A phenylalanine on one of the target's helices sits amid the site examined here, with more aromatic side chains and a glutamate nearby and a set of strands alongside. The target is a bacterial NIPSNAP domain-containing protein, or possibly one domain of it, and the binder is a nanobody. Every structure and every effect on binding described here is a computer prediction, not a laboratory measurement.

Target: MVVERLVFQVKYGKDLVSVAKKGEKIFTKHGYRPGRVLTDLTGDMFTVVWENEWENLAEFEKMRQRMFDIPEFHSWFAEMEAVTEHGHRELWNVE

Starting nanobody: QVQLVESGGGSVQAGGSLRLSCVASGDTFLIFTLGWFRQAPGKEREGVAALNVGSGKTYYADSVKGRFTVSLDNAKNTVYLQMNSLKPEDTALYYCAAALRFFPKPLRPESYDYWGQGTQVTVSA

Predicted structure:
Amino acid sequence: MVVERLVFQVKYGKDLVSVAKKGEKIFTKHGYRPGRVLTDLTGDMFTVVWENEWENLAEFEKMRQRMFDIPEFHSWFAEMEAVTEHGHRELWNVE
Amino acid sequence: QVQLVESGGGSVQAGGSLRLSCVASGDTFLIFTLGWFRQAPGKEREGVAALNVGSGKTYYADSVKGRFTVSLDNAKNTVYLQMNSLKPEDTALYYCAAALRFFPKPLRPESYDYWGQGTQVTVSA
């Protein structure tokens, strides 16, 4: 089991949570489990964390390859860019 | 860890063409953007072209638009730079770079996390 954690700093006045939830609908339409979207309670303000679970690293890699070929991910990617100041990916093993 | 190895540099007359290749290895699934940079003697490293791995969106410096094309062969983890209508001003050491951070400034070297060793391109008049 692999946990993917996408950590975003939101551009001032933007709604990244709504765009992330739009992305979850695209993922579930293609057969993937929905993740969960978290916002800062403490720590850096305007932080959104989006967590997803993958059976293993190979399944994560397959999804990344598929995103390249799916046009609705491309337009969603542009929406994410418009609301994101910066961000990064973390990958964690579940023990 | 990501390793990048460039190839395809060489000498060519003005007006000619070259195709650069960059093979990525290691944790390549972490790459967000692949970029091509160049540095001429006595000048700062400058962004030339970049490609986002997830969307395929491309970016070009104004000085190379219409002449250079960046592309990706995902199956081979290889990014290409097709350079056409080469000018003596294109003479430089060309570097491949990878950014893991989301939405980097695609032509800014400070946004990139991993770098190749470079391949020399020389364009004679």

Residues are numbered sequentially along each chain, not by an antibody scheme. At the start, the binder's first loop, CDR1, sets Phe29 against the target's Leu57, Phe60 and Glu61. The binder's Phe32, Asn52 and Ser55 gather around that helical phenylalanine, Phe77, while CDR3 reaches the strands. Each round alters the best design so far and is compared with it.

Q: Is the binder predicted to bind better or worse after Phe102→Leu in CDR3?

A: Better. Leucine keeps the phenylalanine's contacts with the target's Leu6, Phe8, Gly87, His88 and Arg89, including the backbone hydrogen bond to Gly87. Meanwhile, CDR2 gains contacts with the target's Phe68, Phe77 and Glu81. Perhaps the smaller, still greasy side chain lets the other loops settle. The swap is carried forward.

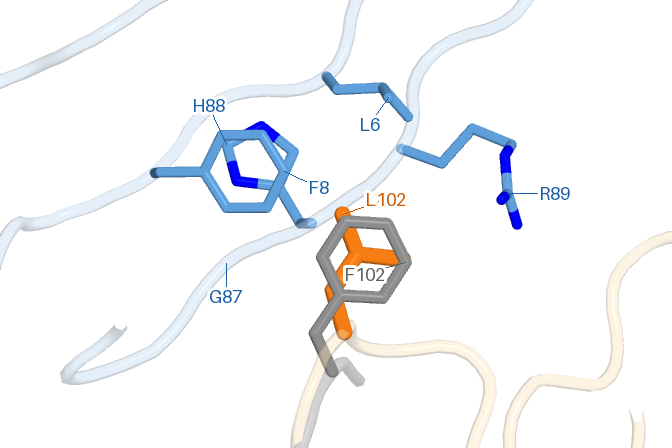
Phe102→Leu, with the old side chain in gray, the new one in orange, and the target's Leu6, Phe8, Gly87, His88 and Arg89 in blue. Throughout, dashed lines are the polar contacts of just the one model drawn; some don't hold up in repeat predictions, and the text doesn't count them.

Q: Could Gly56→Leu in CDR2 weaken the modelled interaction with the target?

A: Yes, it likely weakens it. Glycine only grazes the target's Phe68, whereas leucine rests against its His74. But the binder's Gly54 loses a backbone hydrogen bond to Phe68, and its Lys57 leaves Phe77. In this setting, the new contact seems not to repay the disturbance, and the swap is dropped.

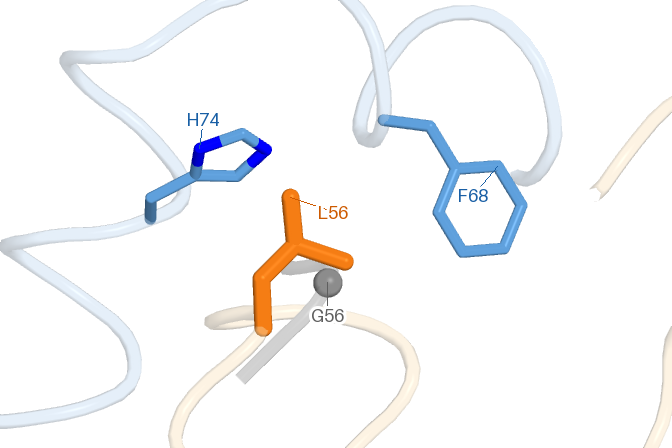
Gly56→Leu beside the target's Phe68 and His74.

Q: Would Phe103→His in CDR3 likely compromise the binder's predicted hold?

A: Yes, it probably would. The phenylalanine nestles among the target's Phe8, Phe77, Met80, Glu81 and Thr84. Histidine merely brushes the target's Glu85, and the binder shifts, shedding CDR2 contacts. A more polar ring presumably suits that largely greasy patch less well, so Phe103 stays.

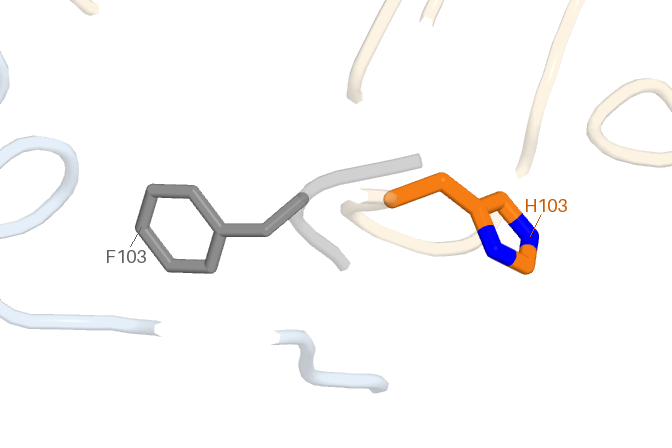
Phe103→His, with the old binder laid onto the new pose and no target residue near enough to draw.

Q: Should we expect better or worse binding after Gly56→Leu/Pro104→Ser?

A: Better. In CDR3, proline has no lasting contact, but serine hydrogen-bonds to the target's strand residue Glu85, including backbone to backbone. Unlike proline, it has a backbone NH to offer. The pose shifts, with the binder's Leu56 meeting the target's Phe68 and His74, and its Asn52 bonding to Glu81.

Since Leu56 alone fares worse, Ser104 appears to make the difference, although it may need the leucine beside it in the design. Both swaps are kept.

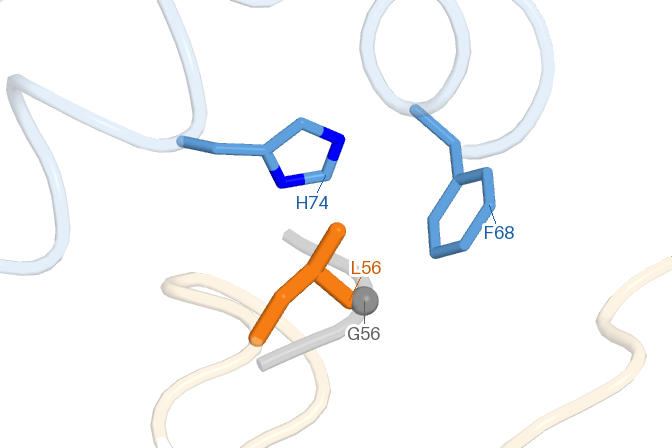
Gly56→Leu, one of this round's swaps, with the target's Phe68 and His74.

Q: Could Asn52→Arg in CDR2 weaken the predicted interaction?

A: Yes, that looks likely. Asparagine touches the target's Phe77 and hydrogen-bonds to its Glu81. Arginine forms a salt bridge with Glu81 but gives up Phe77, and the binder's Ser55 loses its own bond to the glutamate. The long side chain may disrupt a close arrangement of short ones, despite its complementary charge. Asn52 stays.

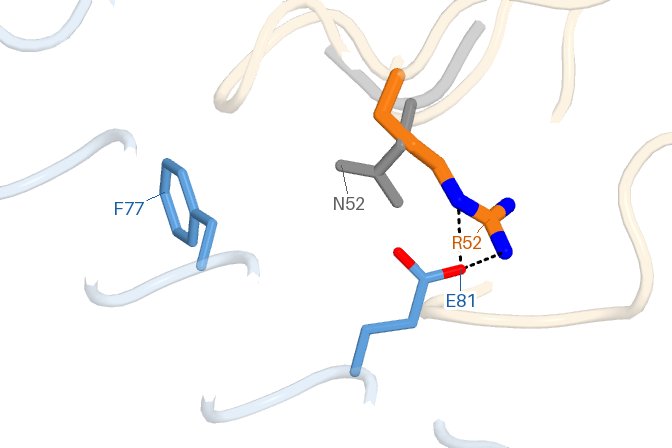
Asn52→Arg near the target's Phe77 and Glu81.

Q: Would Ser104→His in CDR3 be expected to compromise the hold on the target?

A: Yes, it is likely to loosen it. Histidine still hydrogen-bonds to the backbone of the target's Glu85, but serine's backbone-to-backbone pairing and close fit are gone. The binder's Phe103 also slips off the target's His86. A small residue probably lets the loop lie closer to the strand, and serine is retained.

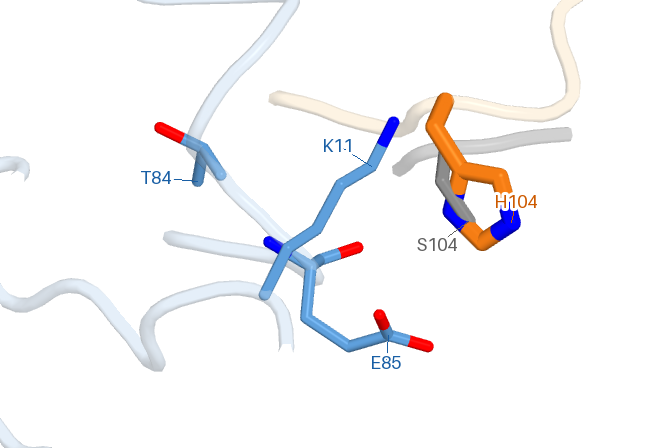
Ser104→His with the target's Lys11, Thr84 and Glu85.

Q: Is modelled binding better or worse after Val53→Ile in CDR2?

A: Neither, it should be similar. Both side chains only skim the target's Phe68 and His74, so the extra carbon finds nothing new to do. The best design so far keeps its valine.

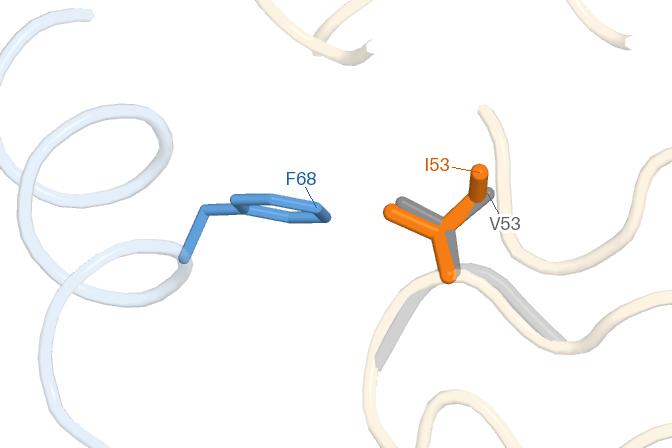
Val53→Ile next to the target's Phe68.

Q: Could Phe29→His/Tyr59→Val weaken the computed interaction?

A: Yes, and probably by a lot. In CDR1, histidine keeps the target's Phe60, Glu61 and Arg64 but loses the hydrophobic contact with Leu57. In CDR2, valine cannot replace the tyrosine's hydrogen bond to the target's Glu81. Either loss could matter, and this round cannot separate them. Neither swap is kept.

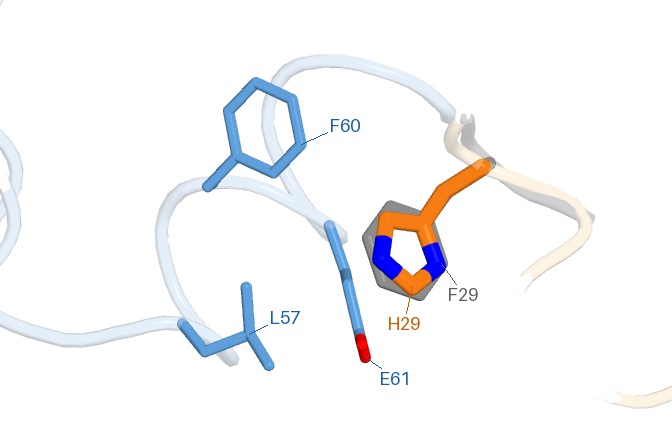
Phe29→His, one of this round's swaps, against the target's Leu57, Phe60 and Glu61.

Q: Would Ser55→Thr in CDR2 likely compromise the modelled hold?

A: Yes, it likely would. Serine lies against the target's Phe77 and Ala78 and hydrogen-bonds to Glu81. Threonine sits against His74 and Phe77 instead. The pose shifts, and the binder's Ser55 and Asn52 bonds to Glu81 both disappear, which a new salt bridge from its Lys57 does not offset. Even an added methyl seems too much here, so serine stays.

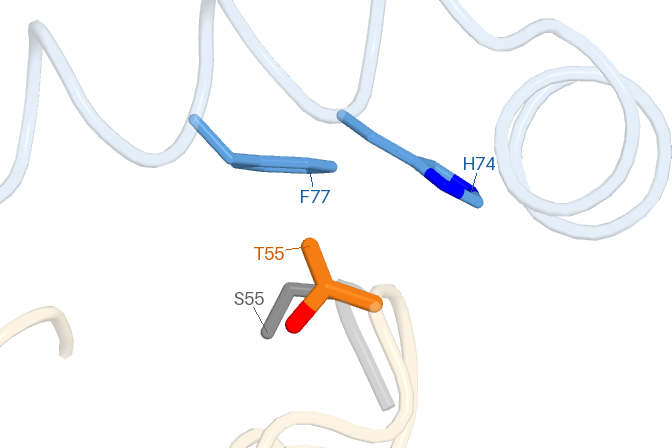
Ser55→Thr with the target's His74 and Phe77, the old binder laid onto the new pose.

Q: Would the binder be predicted to bind better or worse after Gly54→Phe in CDR2?

A: Much worse, apparently. The ring reaches the target's Arg64 and Phe77, but the glycine's backbone hydrogen bond to His74 is lost. Glycine can bend in ways other residues cannot, and the loop may need that freedom or simply lack room for a ring. The swap is discarded.

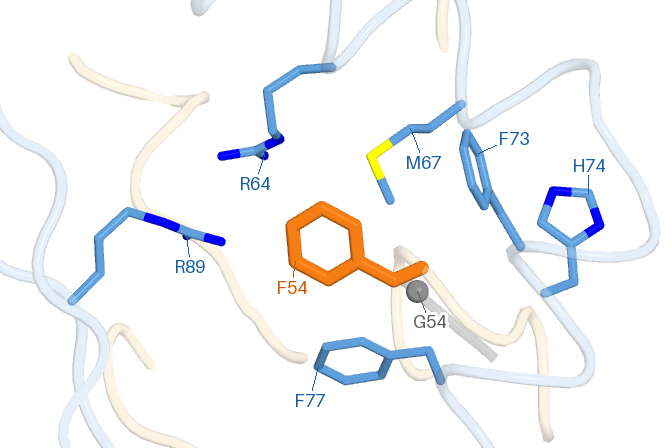
Gly54→Phe among the target's Arg64, Met67, Phe73, His74, Phe77 and Arg89.

Q: Could Phe29→Tyr in CDR1 weaken the predicted interaction?

A: Unlikely; it should stay similar. Tyrosine preserves the contacts with the target's Leu57, Phe60 and Glu61 and the backbone bond to Arg64, and it also leans on that arginine. The shared six-membered ring probably does the work, with the hydroxyl adding little. Phe29 remains.

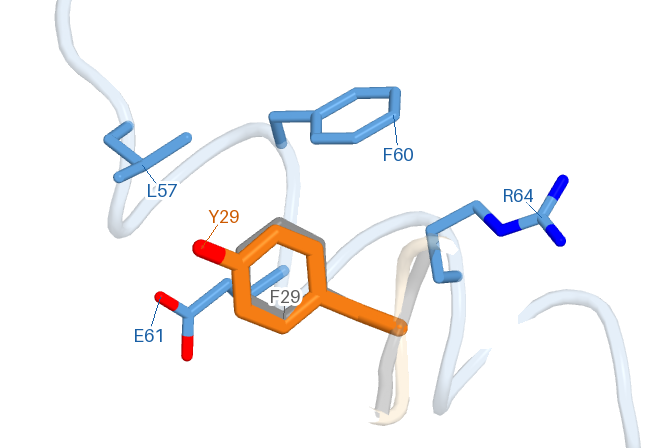
Phe29→Tyr with the target's Leu57, Phe60, Glu61 and Arg64.

Q: Would Leu102→Tyr in CDR3 be expected to compromise the binder's hold?

A: Unlikely; the hold probably stays the same. In the current pose, leucine touches the target's Thr84 and Gly87. Tyrosine keeps these, reaches His86 and hydrogen-bonds to the backbone of Glu81. However, the binder's Phe32 and Asn52 leave the target's Phe77, and its Tyr59 lets go of Glu81. Gains and losses seem to cancel, and leucine stays.

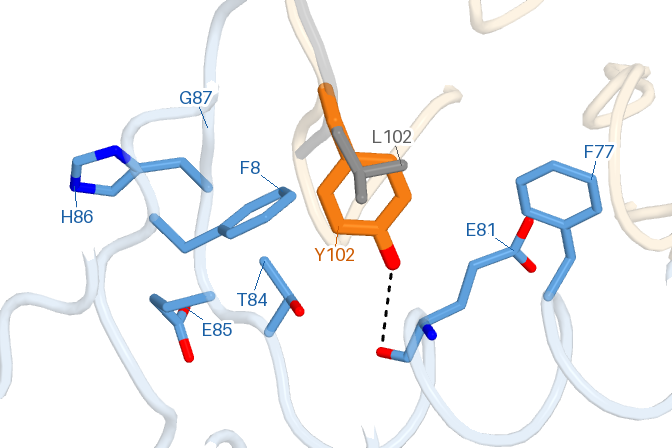
Leu102→Tyr with the target's Phe8, Phe77, Glu81 and Thr84 through Gly87.

Q: Is binding expected to be better or worse after Asn52→Ser in CDR2?

A: Better. Serine keeps the hydrogen bond to the target's Glu81 while giving up asparagine's contact with Phe77. The binder's Leu102 now meets Phe77, its Val53 meets Phe68, and its Phe29 leans on Arg64, although Tyr59 loses its bond to Glu81. Taken with the arginine result, this suggests that a short hydrogen-bonding side chain leaves room for a closer fit. The swap is carried forward.

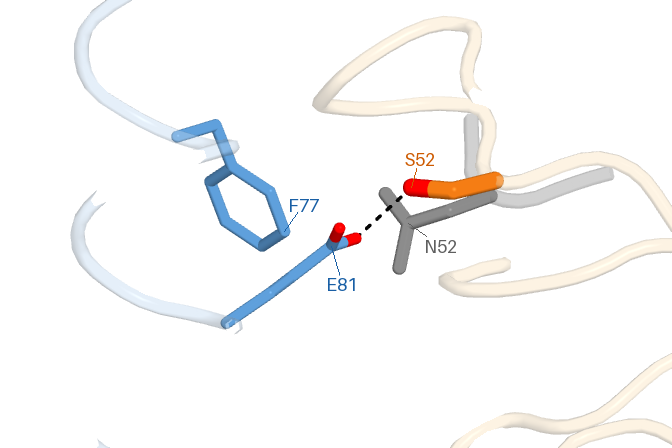
Asn52→Ser beside the target's Phe77 and Glu81.

Q: Could Leu30→Lys in CDR1 weaken the modelled interaction?

A: Yes, it likely does. Leucine only brushes the target's Phe60, Arg89 and Leu91, and lysine makes no lasting contact. The binder's Leu102 also comes away from the target's Phe77. Such light contacts explain little, though a positive charge may be unwelcome near an arginine and greasy side chains. Leu30 is retained.

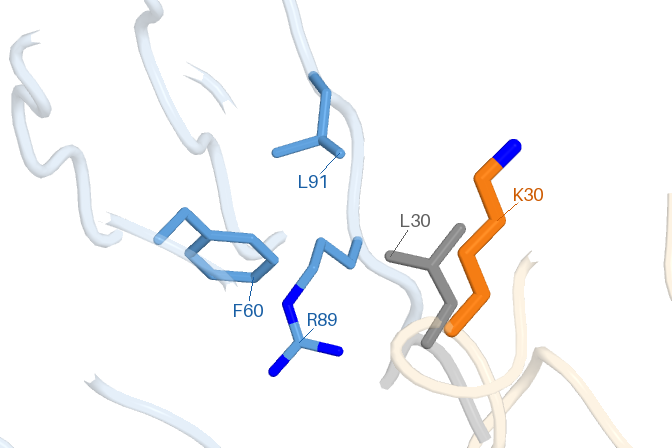
Leu30→Lys near the target's Phe60, Arg89 and Leu91.

Q: Would Leu102→Val in CDR3 likely compromise the predicted hold?

A: Yes, it probably loosens it. Valine keeps the target's Thr84 and the backbone bond to Gly87 but no longer reaches Phe77. The binder's Ser104 also loses its backbone pairing with Glu85. Leucine and tyrosine perform alike here, so valine is presumably too short, or awkwardly branched. Leucine stays.

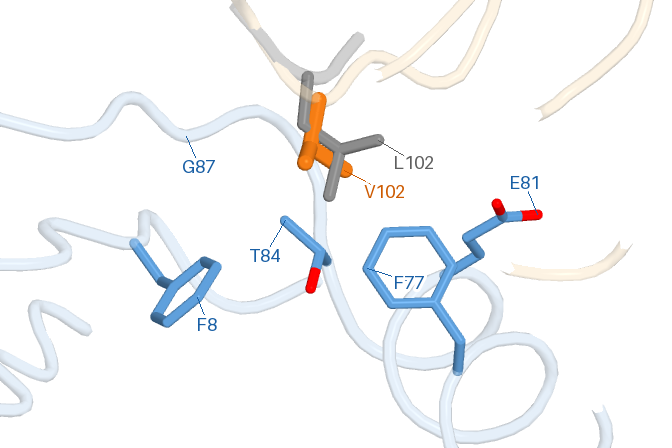
Leu102→Val with the target's Phe8, Phe77, Glu81, Thr84 and Gly87.

Q: Is computed binding better or worse after Val53→Ser/Leu102→Asn?

A: Far worse, apparently. Serine retains only a glancing contact with the target's Phe68, and asparagine loses Phe77, Thr84 and the backbone bond to Gly87. The pose shifts, pulling the binder's Phe103 and Ser104 off the target's His86 and Glu85. Both swaps replace a greasy side chain with a polar one, so neither can be blamed alone. Both are dropped.

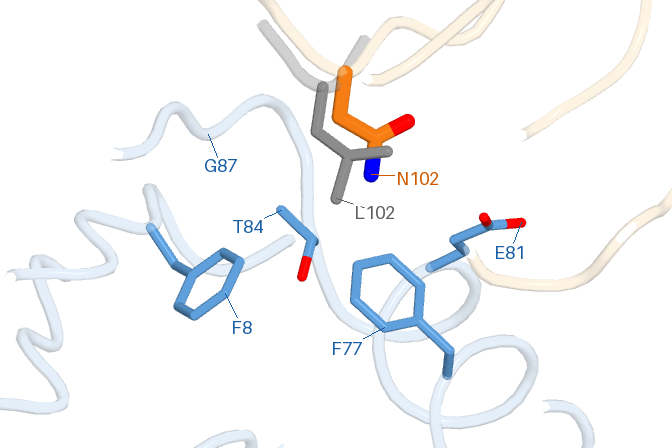
Leu102→Asn, one of this round's swaps, with the target's Phe8, Phe77, Glu81, Thr84 and Gly87.

The best design overall carries Asn52→Ser/Gly56→Leu/Phe102→Leu/Pro104→Ser. It is predicted to bind far better than the starting nanobody, and its interface is modelled with confidence.

Final nanobody: QVQLVESGGGSVQAGGSLRLSCVASGDTFLIFTLGWFRQAPGKEREGVAALSVGSLKTYYADSVKGRFTVSLDNAKNTVYLQMNSLKPEDTALYYCAAALRLFSKPLRPESYDYWGQGTQVTVSA

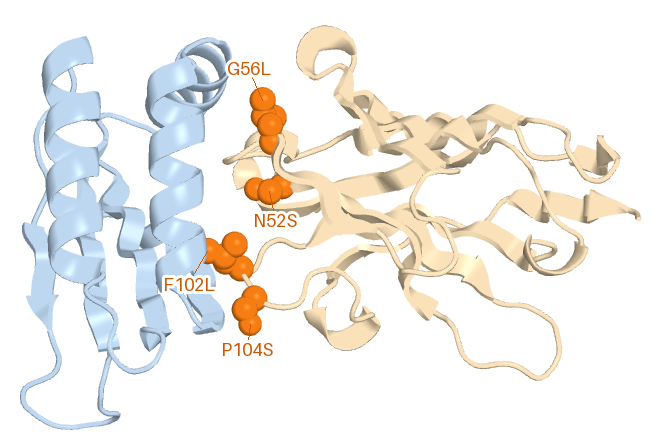
The whole final complex, with the target in pale blue, the binder in pale orange, and side chains that differ from the start as orange spheres.

Along the target's helices, the predictions favor greasy contacts beside small polar residues. Phenylalanine or tyrosine at binder position 29 covers the target's Leu57, Phe60, Glu61 and Arg64, with leucine preferred to lysine at 30. The target's Phe77 is met by the binder's Phe32, Ser55 and Leu102. Its Phe68 is surrounded by the binder's Val53, Leu56 and framework residues Leu72 and Asn74, though Leu56 is favored only in the company of Ser104. The target's Glu81 is best served by serines at binder positions 52 and 55, and its His74 by the backbone of an unchanged Gly54.

Along the strands, the predictions favor CDR3 backbone bonds to the target's Glu85 and Gly87, supported by a sizeable hydrophobic side chain at binder position 102, phenylalanine at 103 and serine at 104. They argue against extra bulk at 52, 54, 55 and 104, valine at 102 and histidine at 103. Above all, they discourage trading a close, hydrogen-bonded fit for a salt bridge or a bigger ring.